Scientist: What surface does this nanobody cover on its target, a bacterial CULT domain-containing protein?

Colleague: A pair of cysteine-bearing loops, plus a strand and charged tail near the C-terminus. All structures and binding effects here are computed, not measured.

Scientist: I'm numbering sequentially along each chain, without an antibody scheme.

The target: MLFVQPGLLPEETQKTEDKQQEKPSPTRYVCANCHTPVSDASCLLVIQGDSPNHYFANPDGLLFEILTFSWCQNLRDGSPSVWKDTWFAGYAWTVQYCSGCQIHMGWRYDGSTEPTRFYGIVRERLIEIEEKPD

The starting binder, our first parent sequence: QVQLQESGGGLVQPGGSLRLSCAASGRTISDDSVSWFRQAPGKEREFVAVALGGSGITFYADSVQGRFTVSRDDAKNTVYLQMNSLKPEDTAVYYCAIIVREDDGKAYWYWGQGTQVTVSA

Here is the predicted structure of the unmutated complex.
């Protein structure tokens, strides 16, 4: 993970050593429509701002609230990689759809400086599901 | 408190079929979203399928689409995962999980214990 560690991409991850402690809970953020898991709080990323939370307007003036993550799962590319009108300087964007239900989720960002990849997900397309503390 | 018990795992040849059961106790789950997850050795737990509460609409991971089907038997308070055309890549421990909204207004995951599925020649 970029901040604490879970770093990641599935291959380098991580991480699942522990069974119960910290309960591997990669499912804190799920698709709001179909509940397919997308990411976890440990993957929240601060990039080009003060927090993982960003507000941007598209060329049509629609406002998007975006959460940025170092890693996401169960997304599918919906466009080529494009530089035009990027919200994050130095990063090209690729549209991301939910792999379960096909709604638009946000964008994957790819660039040449660290981090070389991250995700910006529309906050309204996510809901949080907690792990029950025992 | 709700408890989930998976069963029906086992050893099967490639191309075979298996049906997993997720029996719930302590709560009627007909209105709960019920998901199946799996975890292969050395890998992270991955989403397999979900049946939404109420509507019953189902969604599947790309890797199982067209081969796996989730269904419910509300009279038995049980959810099933029918797995057809099994591949060695489907070898994993399979877990069912439900999302329950508690009195505090938050939604929580509740997990079963898991059942082993092994697909080998």
């Amino acid at each position: 993970m970029l901040f604490v560690q879970p770093g990641l991409l599935p291959e380098e991850t991580q991480k699942t050593e522990d069974k119960q402690q910290e309960k591997p809970s990669p499912t804190r953020y799920v698709c709001a429509n179909c509940h397919t898991p997308v990411s976890d709080a440990s993957c929240l990323l601060v990039i080009q701002g003060d927090s993982p939370n960003h507000y941007f307007a598209n060329p049509d003036g629609l406002l998007f609230e975006i959460l940025t993550f170092s890693w996401c799962q169960n997304l599918r590319d919906g466009s080529p990689s494009v530089w035009k009108d990027t919200w994050f300087a130095g990063y090209a964007w690729t549209v991301q759809y939910c792999s379960g239900c096909q709604i638009h989720m946000g964008w994957r960002y790819d660039g040449s400086t660290e981090p070389t990849r991250f995700y910006g997900i529309v906050r309204e397309r996510l809901i949080e599901i907690e792990e029950k503390p025992d | 408190q709700v408890q989930l018990q998976e069963s029906g795992g086992g050893l099967v040849q490639p191309g075979g079929s298996l049906r997993l059961s997720c029996a719930a106790s302590g709560r009627t789950i007909s209105d709960d979203s019920v998901s199946w997850f799996r975890q292969a050795p050395g890998k992270e737990r991955e989403f397999v399928a979900v049946a939404l509460g109420g509507s019953g609409i189902t969604f599947y991971a790309d890797s199982v689409q067209g081969r796996f089907t989730v269904s419910r038997d509300d009279a038995k308070n049980t959810v099933y995962l029918q797995m057809n055309s099994l591949k060695p890549e489907d070898t994993a421990v399979y877990y069912c999980a439900i999302i329950v909204r508690e009195d505090d207004g938050k939604a929580y995951w509740y997990w079963g214990q898991g059942t082993q599925v092994t697909v080998s020649a």

Would you expect L52->N with W109->N to loosen the binder's hold?

Colleague: Yes, the predicted hold is far looser. Binder L52, in CDR2, only grazes the target, but CDR3's W109 hydrogen-bonds to target T27 and lies against I129 and E131. Asparagine probably cannot fill that space, though the mutant has no reliable pose to inspect.

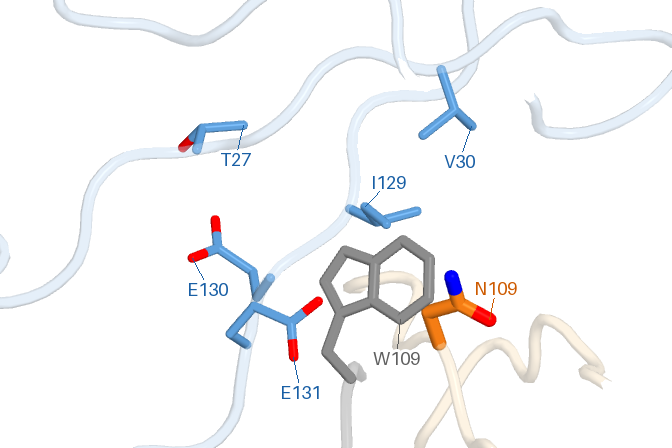
W109->N (old side chain gray, new orange) near target T27, I129 and E131 (blue). These views use one predicted model apiece and draw its polar contacts as dashes; the description keeps to bonds found in a majority of the models.

Scientist: Does E102->Y with Y110->F improve binding, or is it a liability?

Colleague: It's a large predicted liability. Both CDR3 positions meet target K132, E102 through a salt bridge and Y110 through packing. Losing the charge and the hydroxyl may leave that lysine poorly partnered, and no dependable pose emerges.

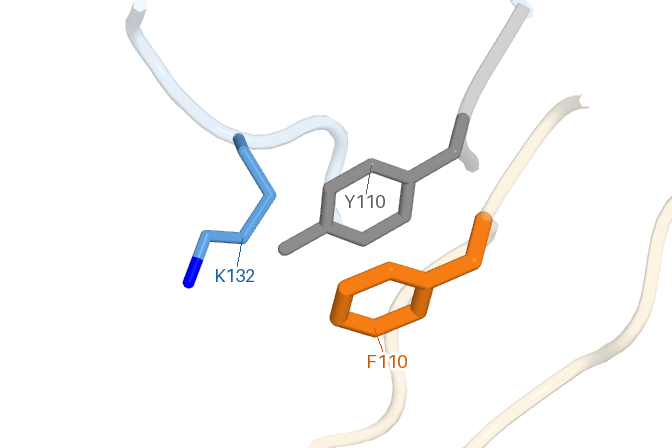
Y110->F beside target K132.

Scientist: I'm thinking about K106->R with A107->S. Worth it?

Colleague: Probably not; binding is predicted to fall. In CDR3, K106 rests against target E130, and A107 pairs with its backbone. These mild swaps could preserve both contacts, so the uncertain pose and the decline go unexplained.

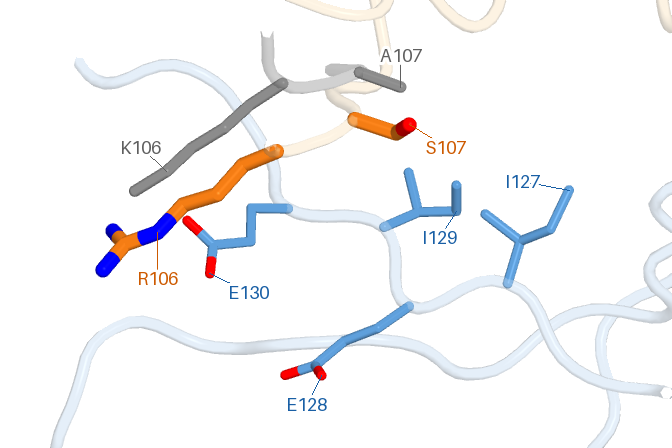
K106->R and A107->S along target I127 to E130.

Scientist: Is L52->H with E102->W expected to enhance or reduce affinity?

Colleague: It's expected to reduce it sharply. Histidine replaces a leucine that skims target N33 to H35, while tryptophan cannot form the salt bridge to target K132. That lost charge is a plausible cause, but the binder cannot be placed reliably.

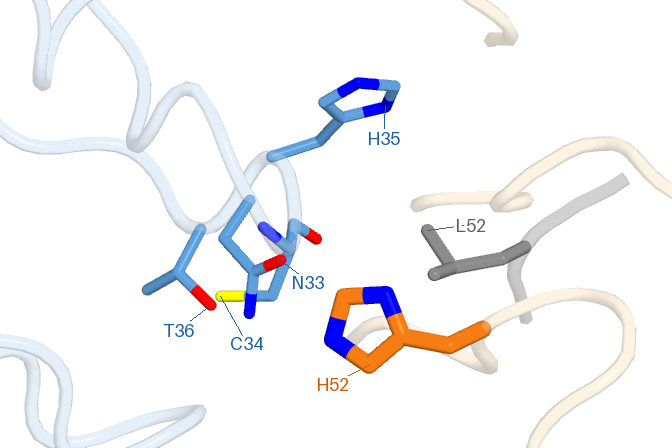
L52->H near target N33, C34 and H35.

Scientist: Would E102->R with W109->R loosen the hold?

Colleague: Yes, greatly, in the prediction. One arginine could repel target K132, and the other replaces the ring against target I129 with a charged chain. Without a trustworthy pose, both explanations remain inferences.

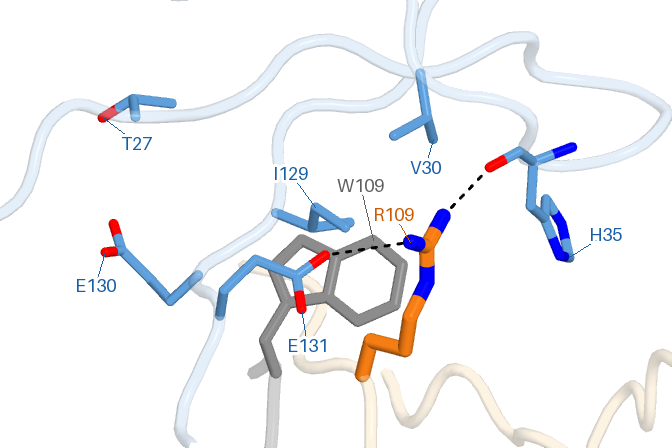
W109->R near target T27, I129 and E131.

Scientist: Is S30->R with G56->D an improvement or a liability?

Colleague: A predicted liability. Neither S30 in CDR1 nor G56 in CDR2 touches the target consistently, so the contacts don't explain it. The mutant's placement is uncertain.

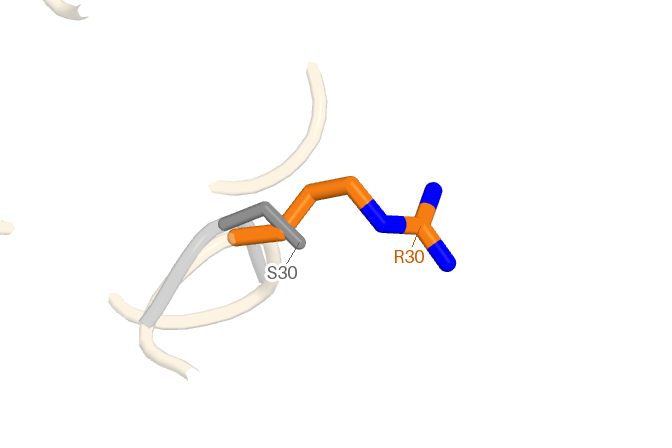
S30->R overlaid on the parent's pose, with no target residue close enough to draw.

Scientist: Is I99->V with Y108->S worth trying?

Colleague: Probably not; predicted binding drops steeply. CDR3's I99 packs against target H35 and I129, bridging loop and strand, while Y108 covers target E130 and K132. Shrinking both presumably removes useful surface, and no convincing pose remains.

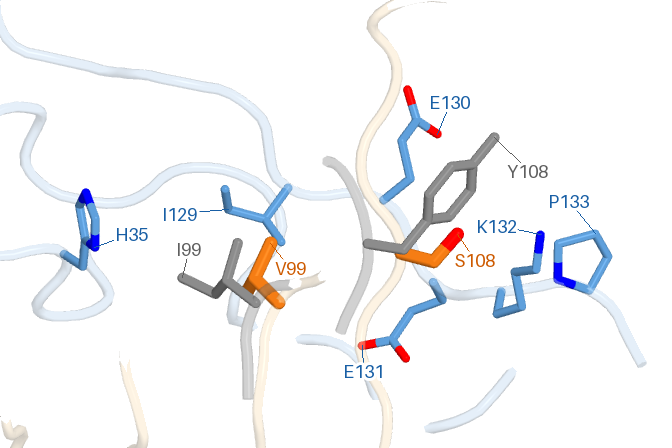
I99->V and Y108->S overlaid on the parent's pose, near target H35, I129, E130 and K132.

Scientist: Should A107->N with W109->H enhance or reduce affinity?

Colleague: It's expected to reduce it. Both binder positions pair with the backbone of target E130. Histidine keeps a ring but offers target I129 less nonpolar surface, which may matter, although the pose is too uncertain to tell.

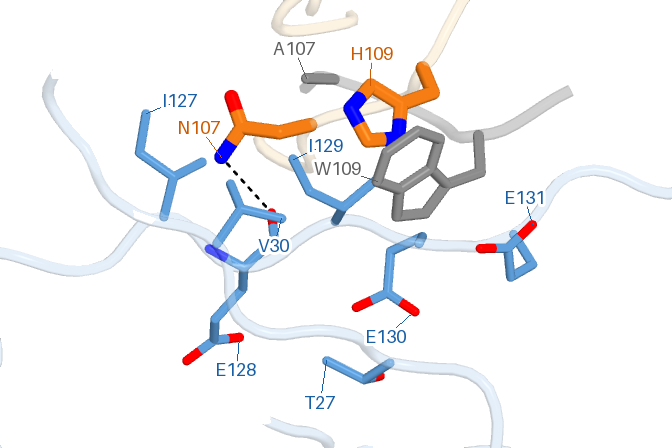
A107->N and W109->H near target T27, I129 and E130.

Scientist: Would you expect S33->N with L52->K to loosen the hold?

Colleague: No, the predicted hold is much tighter. Binder S33, in CDR1, hydrogen-bonds to target H35. Asparagine keeps that bond, adds packing, and reaches the backbone of target N33 and C34, as its longer amide allows. K52 settles against target N33 and C34, which leucine only brushes.

The pose shifts too: binder I57 gains target C101, F59 trades C34 for T36 and N74, and framework F37 and F47 lose some packing. Neither swap earns sole credit, and both enter the parent sequence.

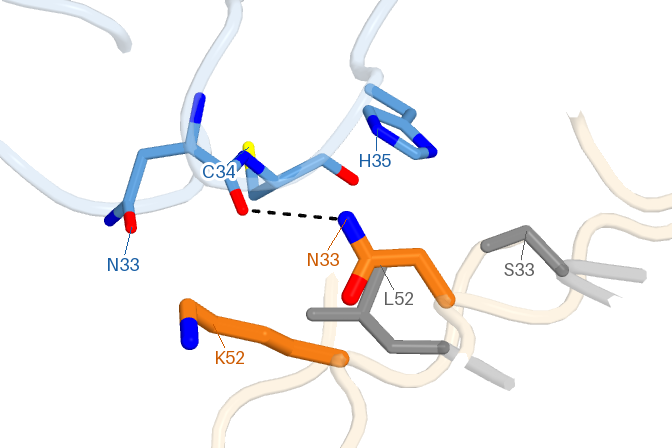
S33->N and L52->K against target N33, C34 and H35.

Scientist: Does V50->L with T58->S help binding or hurt it?

Colleague: It hurts predicted binding badly. In CDR2, L50 still only skims the target's C34 loop, and S58 loses threonine's faint contact with target G100. The pose moves and binder N33 loses hydrogen bonds, perhaps because the larger leucine nudges it away.

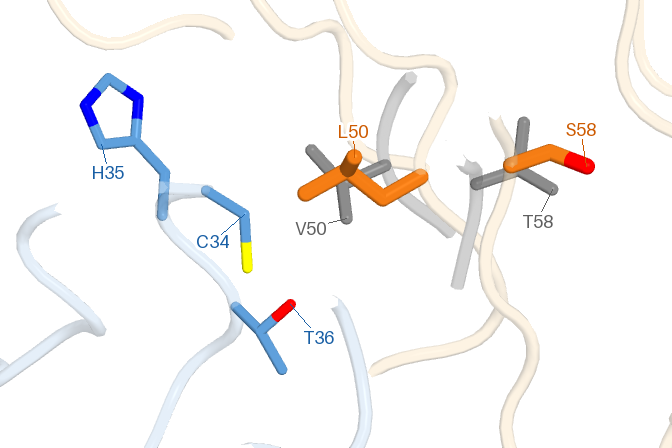
V50->L and T58->S, with target C34, H35 and T36.

Scientist: I'm considering F59->L with A107->H. Worth it?

Colleague: Probably not; predicted binding falls. H107 adds packing against target I127 and I129, but L59 loses the ring's contacts with target N74 and G100. Binder N33 also loses hydrogen bonds, and framework E44 approaches the like-charged target D40. Those costs apparently outweigh the gains.

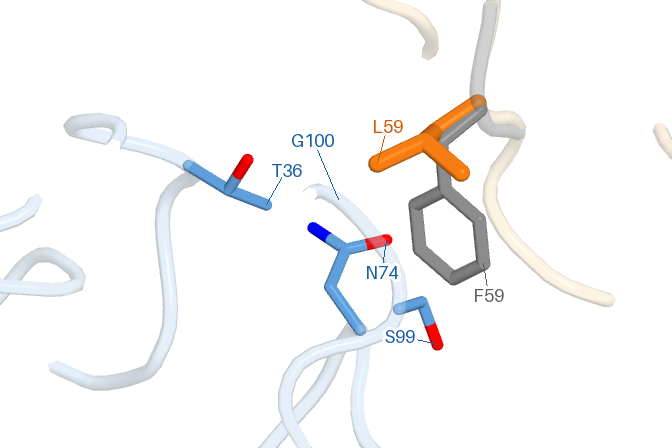
F59->L near target T36, N74, S99 and G100, with the old binder overlaid on the new pose.

Scientist: Is N33->V with G56->D expected to enhance or reduce affinity?

Colleague: It's expected to enhance it. Valine gives up the amide's hydrogen bonds but still packs against target C34 and H35, while binder K52 now bonds to the backbone of target N33, possibly compensating. D56 makes no lasting contact, so its role is unclear. The parent sequence takes both swaps.

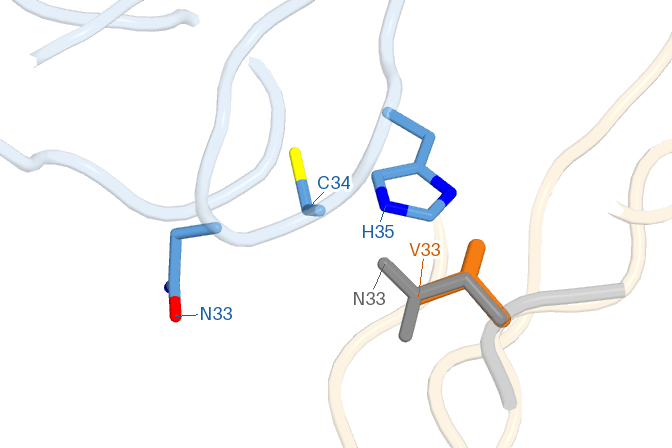
N33->V beside target N33, C34 and H35.

Scientist: Would S35->R with V50->L loosen the hold?

Colleague: Yes, it's predicted to be far looser, with no reliable pose. Binder S35, in CDR1, has no stable contact, and V50 lightly touches target C34 to T36. Larger side chains may crowd that loop. Both mutants carrying L50 fare poorly, though neither isolates it.

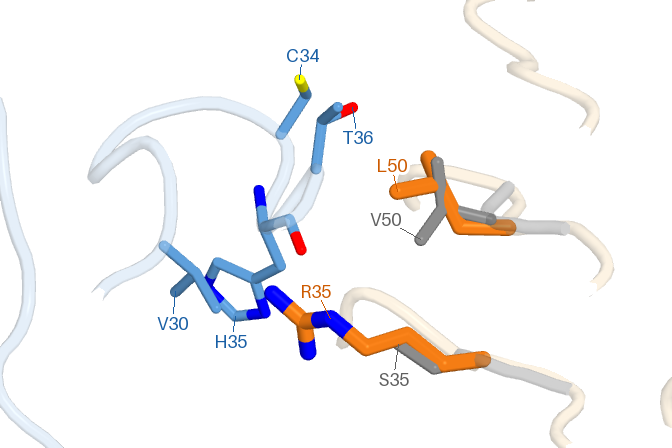
S35->R and V50->L overlaid on the parent's pose, near target C34, H35 and T36.

Scientist: Is I57->V with F59->H a gain or a liability?

Colleague: A large predicted liability. V57 still meets target C101, and H59 keeps the ring's partners, even adding a hydrogen bond to target N74. The contacts don't explain the drop; perhaps this patch prefers larger, greasier side chains.

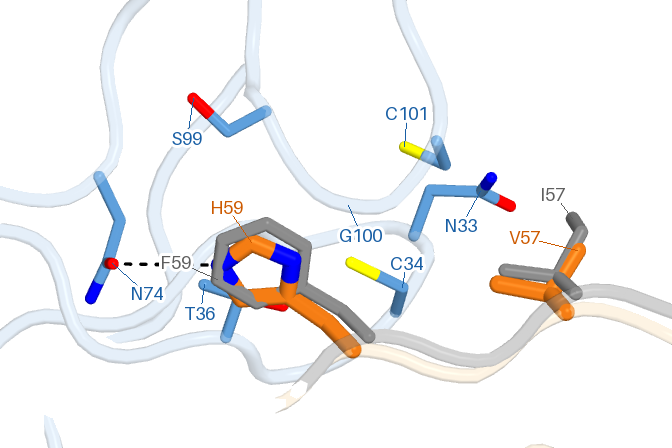
I57->V and F59->H near target T36, N74, G100 and C101.

Scientist: What about V33->S with K52->L? Worth it?

Colleague: Probably not; predicted binding falls a long way, and the pose becomes unreliable. Serine offers target C34 and H35 less packing, and leucine cannot make lysine's hydrogen bonds to target N33. This mutant is the starting binder plus D56, so D56 alone doesn't reproduce the earlier gains.

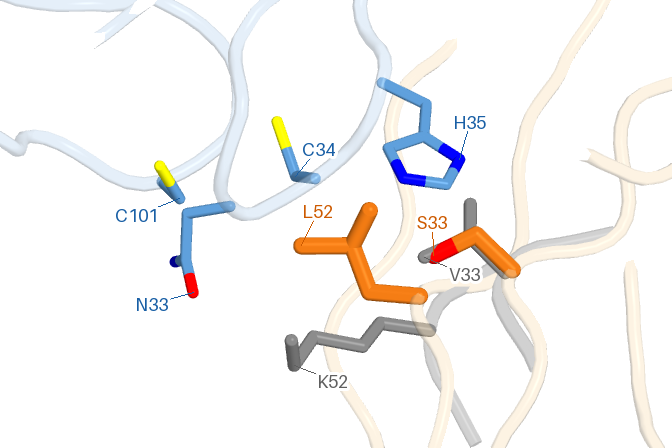
V33->S and K52->L overlaid on the parent's pose, near target N33, C34 and H35.

Scientist: Should F59->T with Y108->Q enhance or reduce affinity?

Colleague: It's expected to reduce it greatly. Binder F59 covers target T36, N74, S99 and G100, while Y108 lies along target E130 to K132. Smaller polar residues probably cannot replace those broad rings, and no credible pose results.

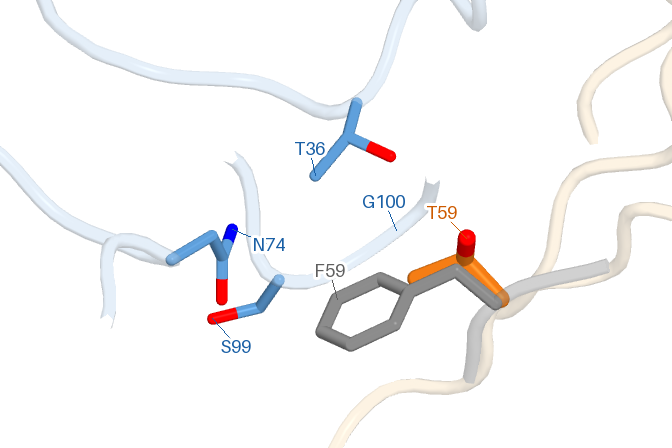
F59->T overlaid on the parent's pose, near target T36, N74, S99 and G100.

Scientist: Would you expect V33->N with W109->L to loosen the hold?

Colleague: No, it's predicted to tighten. By now binder W109 packs only against target I129; leucine keeps that and adds H35. Binder N33 trades valine's packing for hydrogen bonds to target N33.

The pose shifts, bringing binder S35 and F37 onto target H35, while K52 loses its bond to the target backbone and I57 leaves C101. Leucine may suit because it is compact and nonpolar, unlike the earlier replacements there, but the swaps come together. Both are kept.

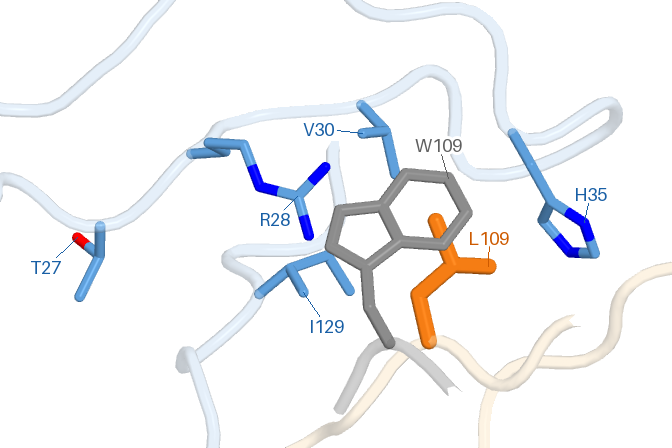
W109->L near target V30, H35 and I129.

Scientist: Which design comes out best overall?

Colleague: That last mutant, carrying S33->N, L52->K, G56->D and W109->L. Its predicted binding is far better than the starting binder's, and its modelled interface is confident.

Its sequence: QVQLQESGGGLVQPGGSLRLSCAASGRTISDDNVSWFRQAPGKEREFVAVAKGGSDITFYADSVQGRFTVSRDDAKNTVYLQMNSLKPEDTAVYYCAIIVREDDGKAYLYWGQGTQVTVSA

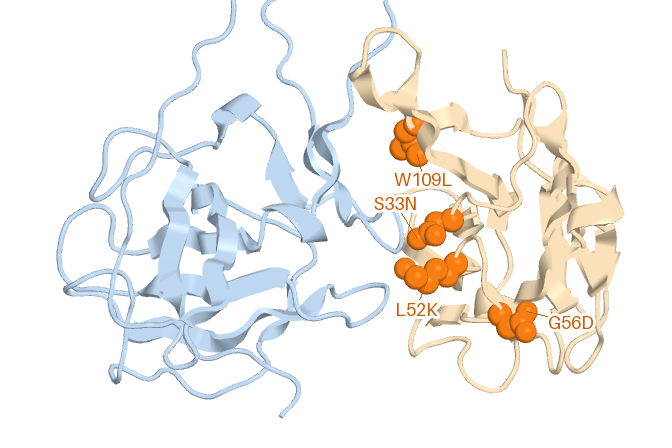
The final complex, target pale blue and binder pale orange, with changed side chains as orange spheres.

Scientist: So what does this target want from a binder?

Colleague: The predictions favor close contact with target N33 to H35. That means asparagine or valine at binder 33, alongside K52, and small residues at 35 and 50. They favor nonpolar I99 and L109 across target H35 and I129, with F37, F47 and F59 covering the cysteine-bearing loops.

Along the target's tail, they favor A107 pairing with the E130 backbone, aromatic Y108 and Y110, and acidic E102 facing K132. Binder D62 supplies another salt bridge, to target R76.

They disfavor polar or charged residues at 109, losing the acid at 102, enlarging 50, and replacing F59 or Y108 with smaller side chains. Because every swap comes paired, these preferences for single positions remain inferences.